# Tuning a helical minibinder against a Sphingomonadales DUF3768 protein

The binder covers one face of a target helix, where hydrophobic side chains lead toward a basic patch, along with a neighbouring strand and loops. The target is a DUF3768 domain-containing protein from Sphingomonadales, and the binder is a 92-residue helical minibinder.

Target sequence: MLTEPIARAEQIAKLNDRARSGFDPSARIMFTRGCLDAFCSGDTQSGLVAQAELIKTMRRHSFEEDAYGERDFGAFTFRGEKVFFKVEYYDLNLEYGSEDPADASITARVVTIMLASEY

Starting binder: MSLMEEIYKKLKNEVKKAGNEEFLKKVREEHNEFKKEYRKVMSKFAKALDDEDIPKKELKKETKYYVKKIMKLEKNYVKKMQKLAEEFRESQ

Backbone model:
């Protein structure tokens, strides 16, 4: 039976969707130094605008239908540069990996936006 | 790493080396609250940018609003972390 592994992956994917889409209050969105240097090195306002636009673009990202996918990684083009995002699963103190990514009560999600060249 | 993350890491490590679990909890909670509020504001900003029907004049106004809000959050965080650092060092 494939229902249990598929159900777990989709359960994790739905939590990742919430983190990416802004519906998980415990989630964090991080930008790598390289990503900030590439898009946010101008004045303060233009840097914050770029960050908000990166978040918007990440939220618009469409995943292919995939029964085994956790929707924890994606790629898009932003201002001519290839950008990746990934969701990582930590304990609530952000010190170790989560013991169960499907359990939101013990998991802190960190969504990292980075240049493809940094991956 | 952002300036806020550098401030957090430095103070967290200092408190952790001292073994002061009560202050370590305070430092973590303050940082988590900042990240939570930062994310809320940036999320709303991203949504405003995604509104295809918003007039450009209104979008410019909202952009200034969200930028100011983030800058205020960052300024308040720095002040709170400085106060926590002072309280910790006085408690030693």
């Amino acid at each position: 039976m494939l229902t249990e592994p598929i159900a777990r992956a989709e359960q994790i994917a739905k939590l990742n969707d919430r983190a990416r889409s802004g519906f998980d209050p415990s989630a964090r969105i991080m930008f790598t130094r390289g990503c900030l240097d590439a898009f946010c090195s101008g004045d303060t306002q233009s840097g914050l605008v770029a960050q908000a636009e990166l978040i918007k673009t990440m939220r618009r990202h469409s995943f292919e239908e995939d029964a085994y996918g956790e929707r924890d990684f994606g790629a898009f083009t932003f201002r001519g540069e290839k950008v990746f995002f990934k969701v990582e699963y930590y304990d609530l103190n952000l010190e170790y990996g989560s013991e169960d990514p499907a359990d939101a009560s013990i998991t802190a999600r960190v969504v990292t936006i980075m240049l493809a060249s940094e991956y | 790493m952002s300036l806020m993350e550098e401030i957090y890491k430095k103070l967290k490590n200092e408190v952790k080396k001292a073994g002061n679990e009560e202050f370590l909890k305070k430092v973590r909670e303050e940082h988590n609250e900042f990240k939570k509020e930062y994310r809320k504001v940036m999320s709303k900003f991203a949504k405003a940018l995604d509104d295809e029907d918003i007039p450009k004049k209104e979008l410019k106004k909202e952009t200034k609003y969200y930028v100011k809000k983030i800058m205020k959050l960052e300024k308040n965080y720095v002040k709170k972390m400085q106060k926590l650092a002072e309280e910790f060092r006085e408690s030693q």

All structures and binding outcomes here are computed, not measured.

## Candidate 1

Binder Asn32 to Tyr replaces a helix 2 residue that hydrogen-bonds to target Arg28. Predicted binding roughly matches the starting design, so Asn32 stays. The tyrosine packs against that arginine instead, perhaps an even trade.

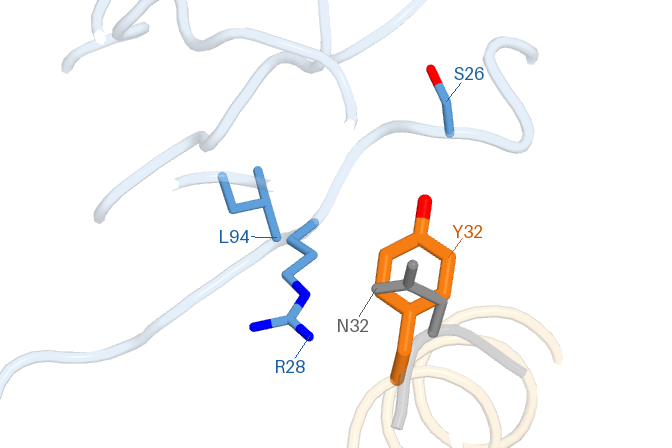
Asn32 to Tyr near target Ser26, Arg28 and Leu94, with the old side chain gray, the new one orange and target residues blue. Dashes in these pictures mark polar contacts in a single prediction; the discussion ignores those that don't recur across predictions.

## Candidate 2

Met1 to Glu alters the binder's N-terminal residue, which only grazes target Arg33. The prediction is a far better binder, and Glu1 is carried forward. It also only grazes Arg33. Charge attraction may help, but the contacts don't explain so large a gain.

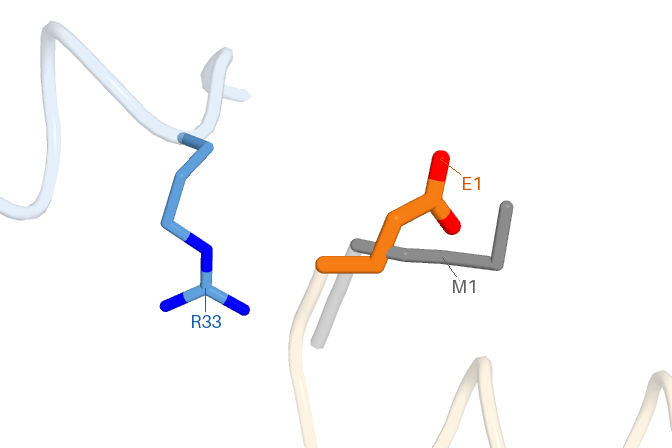
Met1 to Glu near target Arg33.

## Candidate 3

Binder Lys47 to Met changes a helix 2 residue in marginal contact with target Arg59. In the best design so far, it produces a predicted loss in binding and is dropped. The methionine is equally peripheral, while binder Met42 gains contact with target Leu48. Neither observation explains the loss.

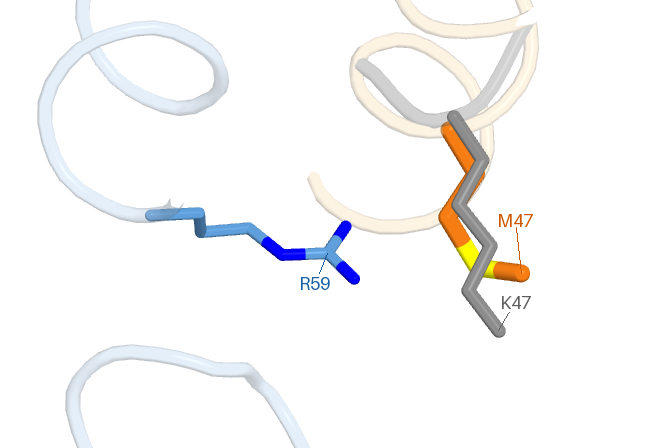
Lys47 to Met near target Arg59.

## Candidate 4

Binder Phe45 to Tyr adds a hydroxyl to a helix 2 ring resting on target Val49 and Ala52. It is predicted to fall far short of the best design so far, so Phe45 stays. No reliable pose emerges; plausibly this hydrophobic patch leaves the hydroxyl without room or a partner.

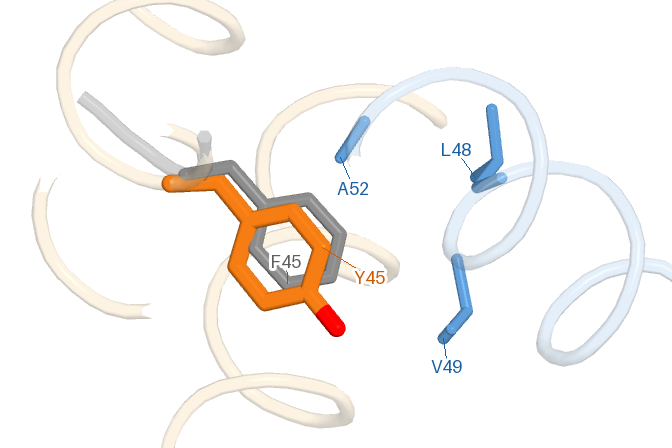
Phe45 to Tyr, laid onto the earlier design's pose, with target Leu48, Val49 and Ala52.

## Candidate 5

Binder Glu52 to Leu replaces a loop residue salt-bridged to target Arg60. The result is a far worse predicted binder, and Glu52 stays. The complex is uncertain, but losing an acid beside the basic patch is a likely cause.

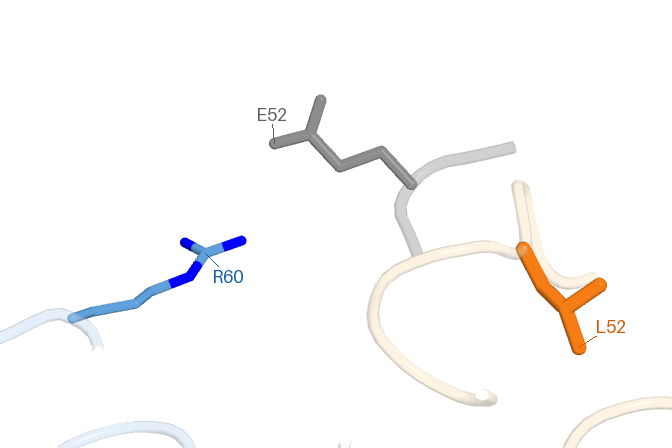
Glu52 to Leu, laid onto the earlier design's pose, with target Arg60.

## Candidate 6

Binder Ala46 to Phe enlarges a helix 2 residue tucked against target Ile55 and Lys56. This produces a large loss in computed binding and is discarded. The binder cannot be placed confidently, probably because the ring is too big for the gap between the helices.

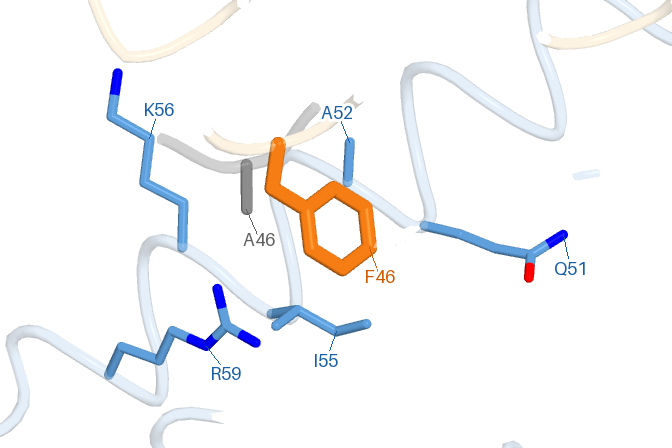
Ala46 to Phe with target Gln51, Ala52, Ile55, Lys56 and Arg59.

## Candidate 7

Binder Asp50 to Glu lengthens a helix 2 acid that leans on target Lys56 and pairs with target Arg60. In prediction it greatly underperforms the best design so far, so Asp50 stays. There is no dependable pose, but since charge is preserved, reach and geometry probably matter.

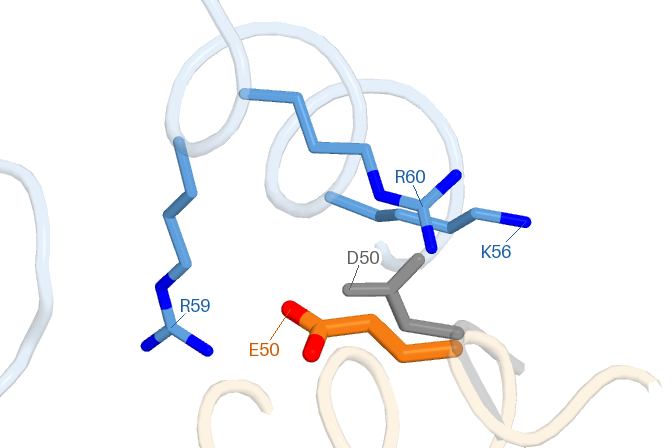
Asp50 to Glu with target Lys56, Arg59 and Arg60.

## Candidate 8

This candidate combines binder Glu5 to Leu, Arg39 to Leu, Phe45 to Tyr and Ile70 to Phe. Glu5 in helix 1 brushes target Arg28 and Met30. In helix 2, Arg39 meets target Pro25, and Phe45 covers target Val49 and Ala52. Ile70 in helix 3 touches target Leu48.

The prediction is a far worse binder, and nothing is kept. The pose is unreliable. Tyr45 could suffice, given its effect alone, so the other changes cannot be judged.

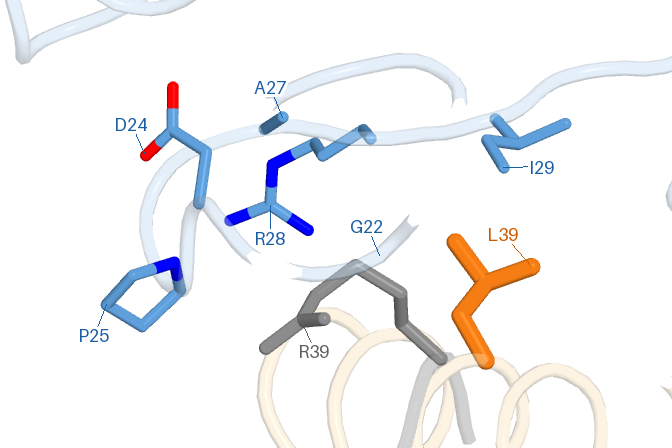
Arg39 to Leu with target Gly22, Asp24, Pro25, Ala27, Arg28 and Ile29.

## Candidate 9

Binder Ser43 to Ile replaces a helix 2 residue that hydrogen-bonds to target Arg59. It produces a predicted gain in binding and joins the best design so far. Ile43 packs against target Gly22, and binder Lys47 now lies against target Arg59 despite their like charges. The added packing apparently outweighs the lost hydrogen bonding.

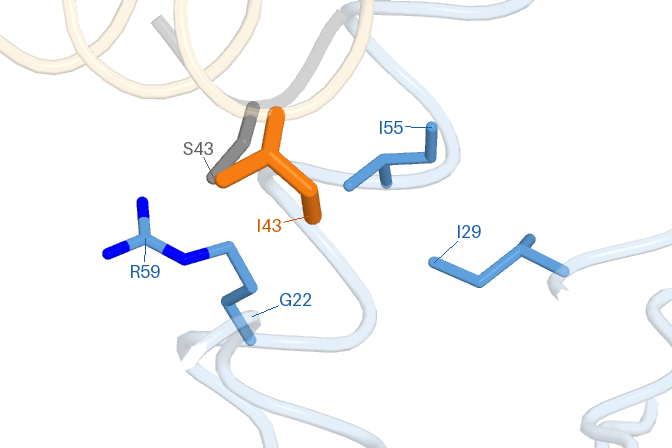
Ser43 to Ile with target Gly22, Ile29, Ile55 and Arg59.

## Candidate 10

Binder Met42 to Ile puts a branched side chain where helix 2 meets target Gln51 and Ala52. Its predicted binding falls far below the best design so far, and it is dropped.

Ile42 touches target Leu48, Gln51 and Ile55. Despite some new contacts nearby, binder Asn32 and Lys35 lose target Arg28, and the binder's own Arg28 loses its salt bridge to target Glu95. Branching near the backbone may shift the whole helix.

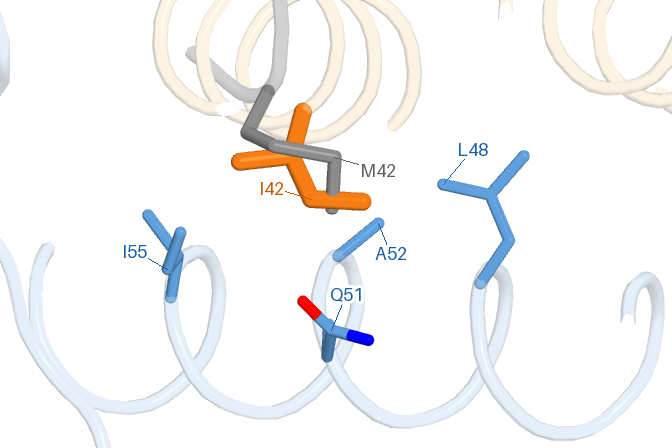
Met42 to Ile with target Leu48, Gln51, Ala52 and Ile55.

## Candidate 11

Binder Lys36 to Ile changes a helix 2 residue that skims target Pro25. This gives a worse predicted binder, so Lys36 stays. Ile36 is just as marginal, and binder Met42 picks up target Leu48, leaving no clear explanation in the contacts.

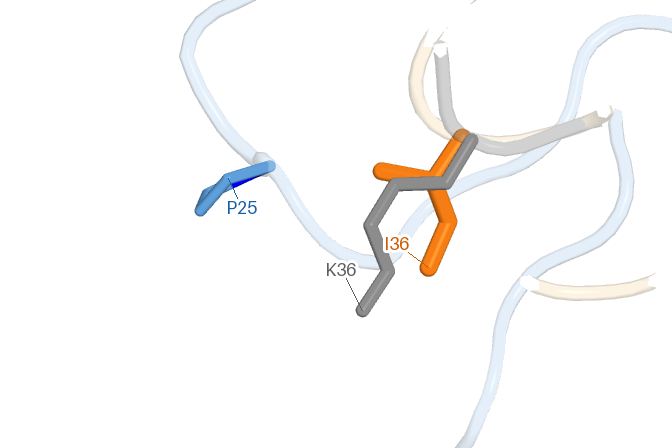
Lys36 to Ile near target Pro25.

## Candidate 12

Here the binder takes Glu1 to Ile plus, in helix 2, Arg28 to Tyr, Lys36 to Leu and Ile43 to Leu. Glu1 grazes target Met30, Phe31 and Gln51, binder Arg28 pairs with target Glu95, Lys36 skims target Pro25, and Ile43 rests on target Gly22. Together they produce a large predicted loss in binding, and none is kept.

Leu43 reaches target Gly22 and Ile29, but Ile1 and Leu36 remain peripheral, Tyr28 finds no stable partner, and binder Lys35 loses target Arg28. Removing the salt bridge and the helpful Glu1 may both contribute.

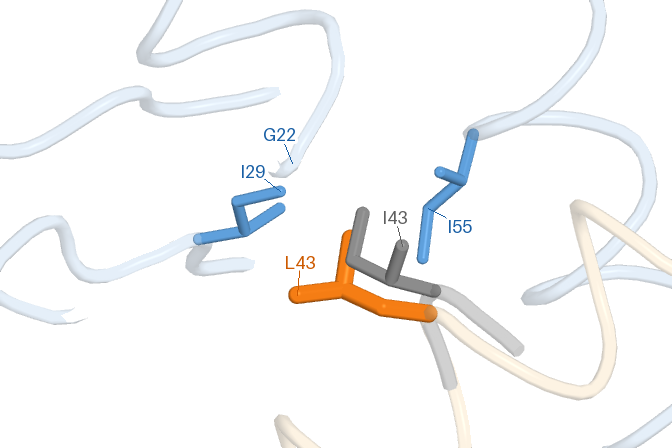
Ile43 to Leu with target Gly22, Ile29 and Ile55.

## Candidate 13

Binder Lys47 to Leu removes the helix 2 positive charge lying against target Arg59. It is predicted to underperform the best design so far and is dropped. Leu47 hardly reaches the arginine, so lost packing may cost more than relieving repulsion gains.

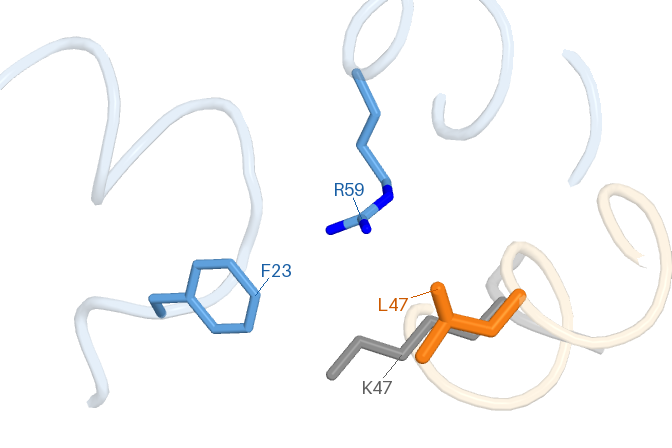
Lys47 to Leu with target Phe23 and Arg59.

## Candidate 14

Binder helix 2 takes Lys35 to Ser, Arg39 to Ala, Met42 to Phe and Lys47 to Met. Lys35 lies against target Arg28, Met42 against target Gln51 and Ala52, and Lys47 against target Arg59. Arg39 hydrogen-bonds to the target backbone at Gly22, Asp24 and Ala27 and also touches target Pro25 and Ile29. The prediction is a better binder, and all four changes are carried forward.

Ser35 hydrogen-bonds to target Arg28, which Ala39 also touches. Phe42 spans target Leu48, Gln51, Ala52 and Ile55, and Met47 meets target Phe23 and Arg59. In helix 1, binder Glu5 gains target Met30, while binder Lys12 and Lys16 form salt bridges with target Glu95. Some contacts go, including binder Tyr38's hydrogen bond to target Gln51.

Broader packing and a better-seated helix 1 may explain the gain, but no single change can take credit. Met47 was unfavorable alone in an earlier background, so it may depend on its neighbours or simply be carried by them.

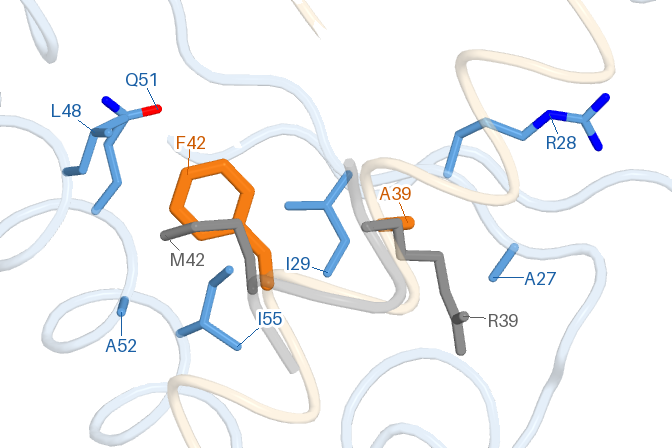
Arg39 to Ala and Met42 to Phe with target Ala27, Arg28, Ile29, Leu48, Gln51, Ala52 and Ile55.

## Candidate 15

The binder changes are Glu6 to Tyr in helix 1 and Lys36 to Arg, Phe42 to Met and Leu49 to Pro in helix 2. Glu6 pairs with target Arg33, Lys36 touches target Ser26 and Arg28, Phe42 covers the patch around target Gln51, and Leu49 meets target Ala52 and Glu53.

The set produces a large loss in modelled binding and is discarded. No trustworthy pose remains. Proline may disrupt helix 2, though losing the acid or the ring could also matter.

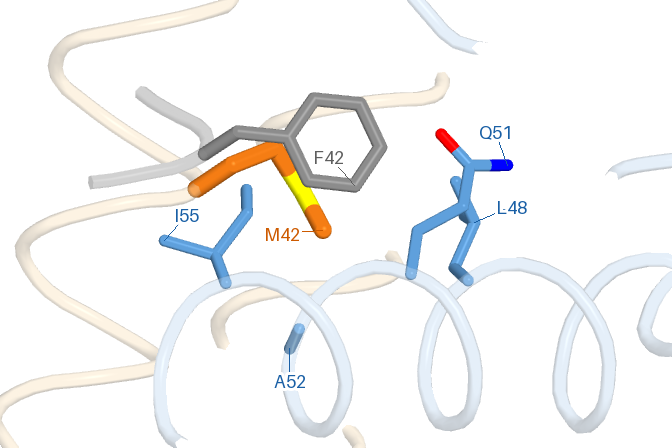
Phe42 to Met with target Leu48, Gln51, Ala52 and Ile55.

## Candidate 16

This candidate combines binder Ser2 to Thr, Glu5 to Phe, Ala46 to Gly and Val67 to Ala. Near the N-terminus, Ser2 grazes target Leu36 and Glu5 touches target Met30. Ala46 in helix 2 meets target Ile55 and Lys56, and Val67 in helix 3 meets target Gln45 and Leu48. Predicted binding trails the best design so far by a wide margin, and nothing is kept.

Thr2 stays peripheral, Phe5 has no steady partner, Gly46 and Ala67 make only slight contact, and binder Lys12 loses target Glu95. Thinner packing and glycine's flexibility are plausible causes.

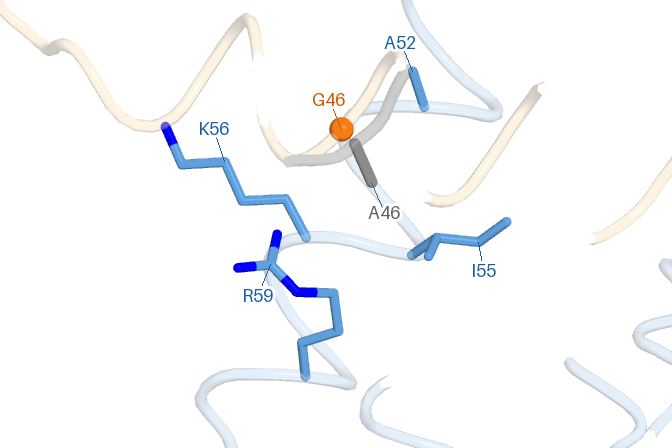
Ala46 to Gly with target Ala52, Ile55, Lys56 and Arg59.

## What this target wants

Candidate 14 is the overall best, predicted to bind far better than the start. It carries Met1 to Glu, Lys35 to Ser, Arg39 to Ala, Met42 to Phe, Ser43 to Ile and Lys47 to Met.

Final binder: ESLMEEIYKKLKNEVKKAGNEEFLKKVREEHNEFSKEYAKVFIKFAMALDDEDIPKKELKKETKYYVKKIMKLEKNYVKKMQKLAEEFRESQ

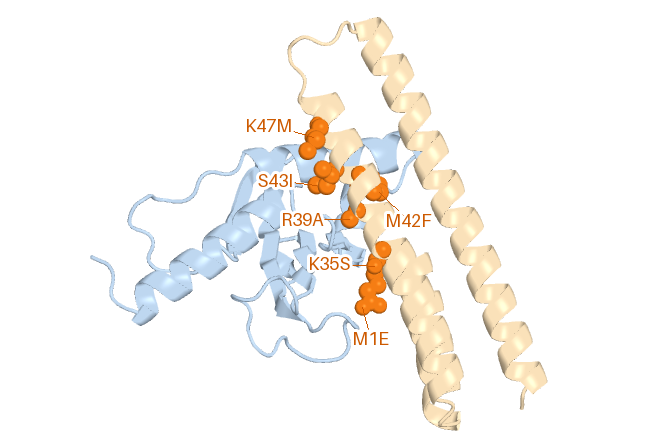
The final complex, with the target pale blue, the binder pale orange and side chains that differ from the start as orange spheres.

The predictions favor a closely fitted hydrophobic face on binder helix 2: Phe42, Phe45, a small Ala46 and Leu49 against the target helix, with Ile43 beside target Gly22 and Ile29. Binder Val67 and Ile70 add cover over target Leu48.

Around that face they favor complementary charges: binder Asp50 toward target Arg59 and Arg60, binder Glu6 toward target Arg33, and binder Lys12, Lys16 and Arg28 toward target Glu95. They also favor keeping binder Glu1 and Glu52, although neither is a main contact in the final complex.

On the binder, they disfavor isoleucine at 36 or 42, a hydroxyl on the ring at 45, a bulky ring at 46, a longer acid at 50, and a hydrophobic replacement for Lys47 made on its own.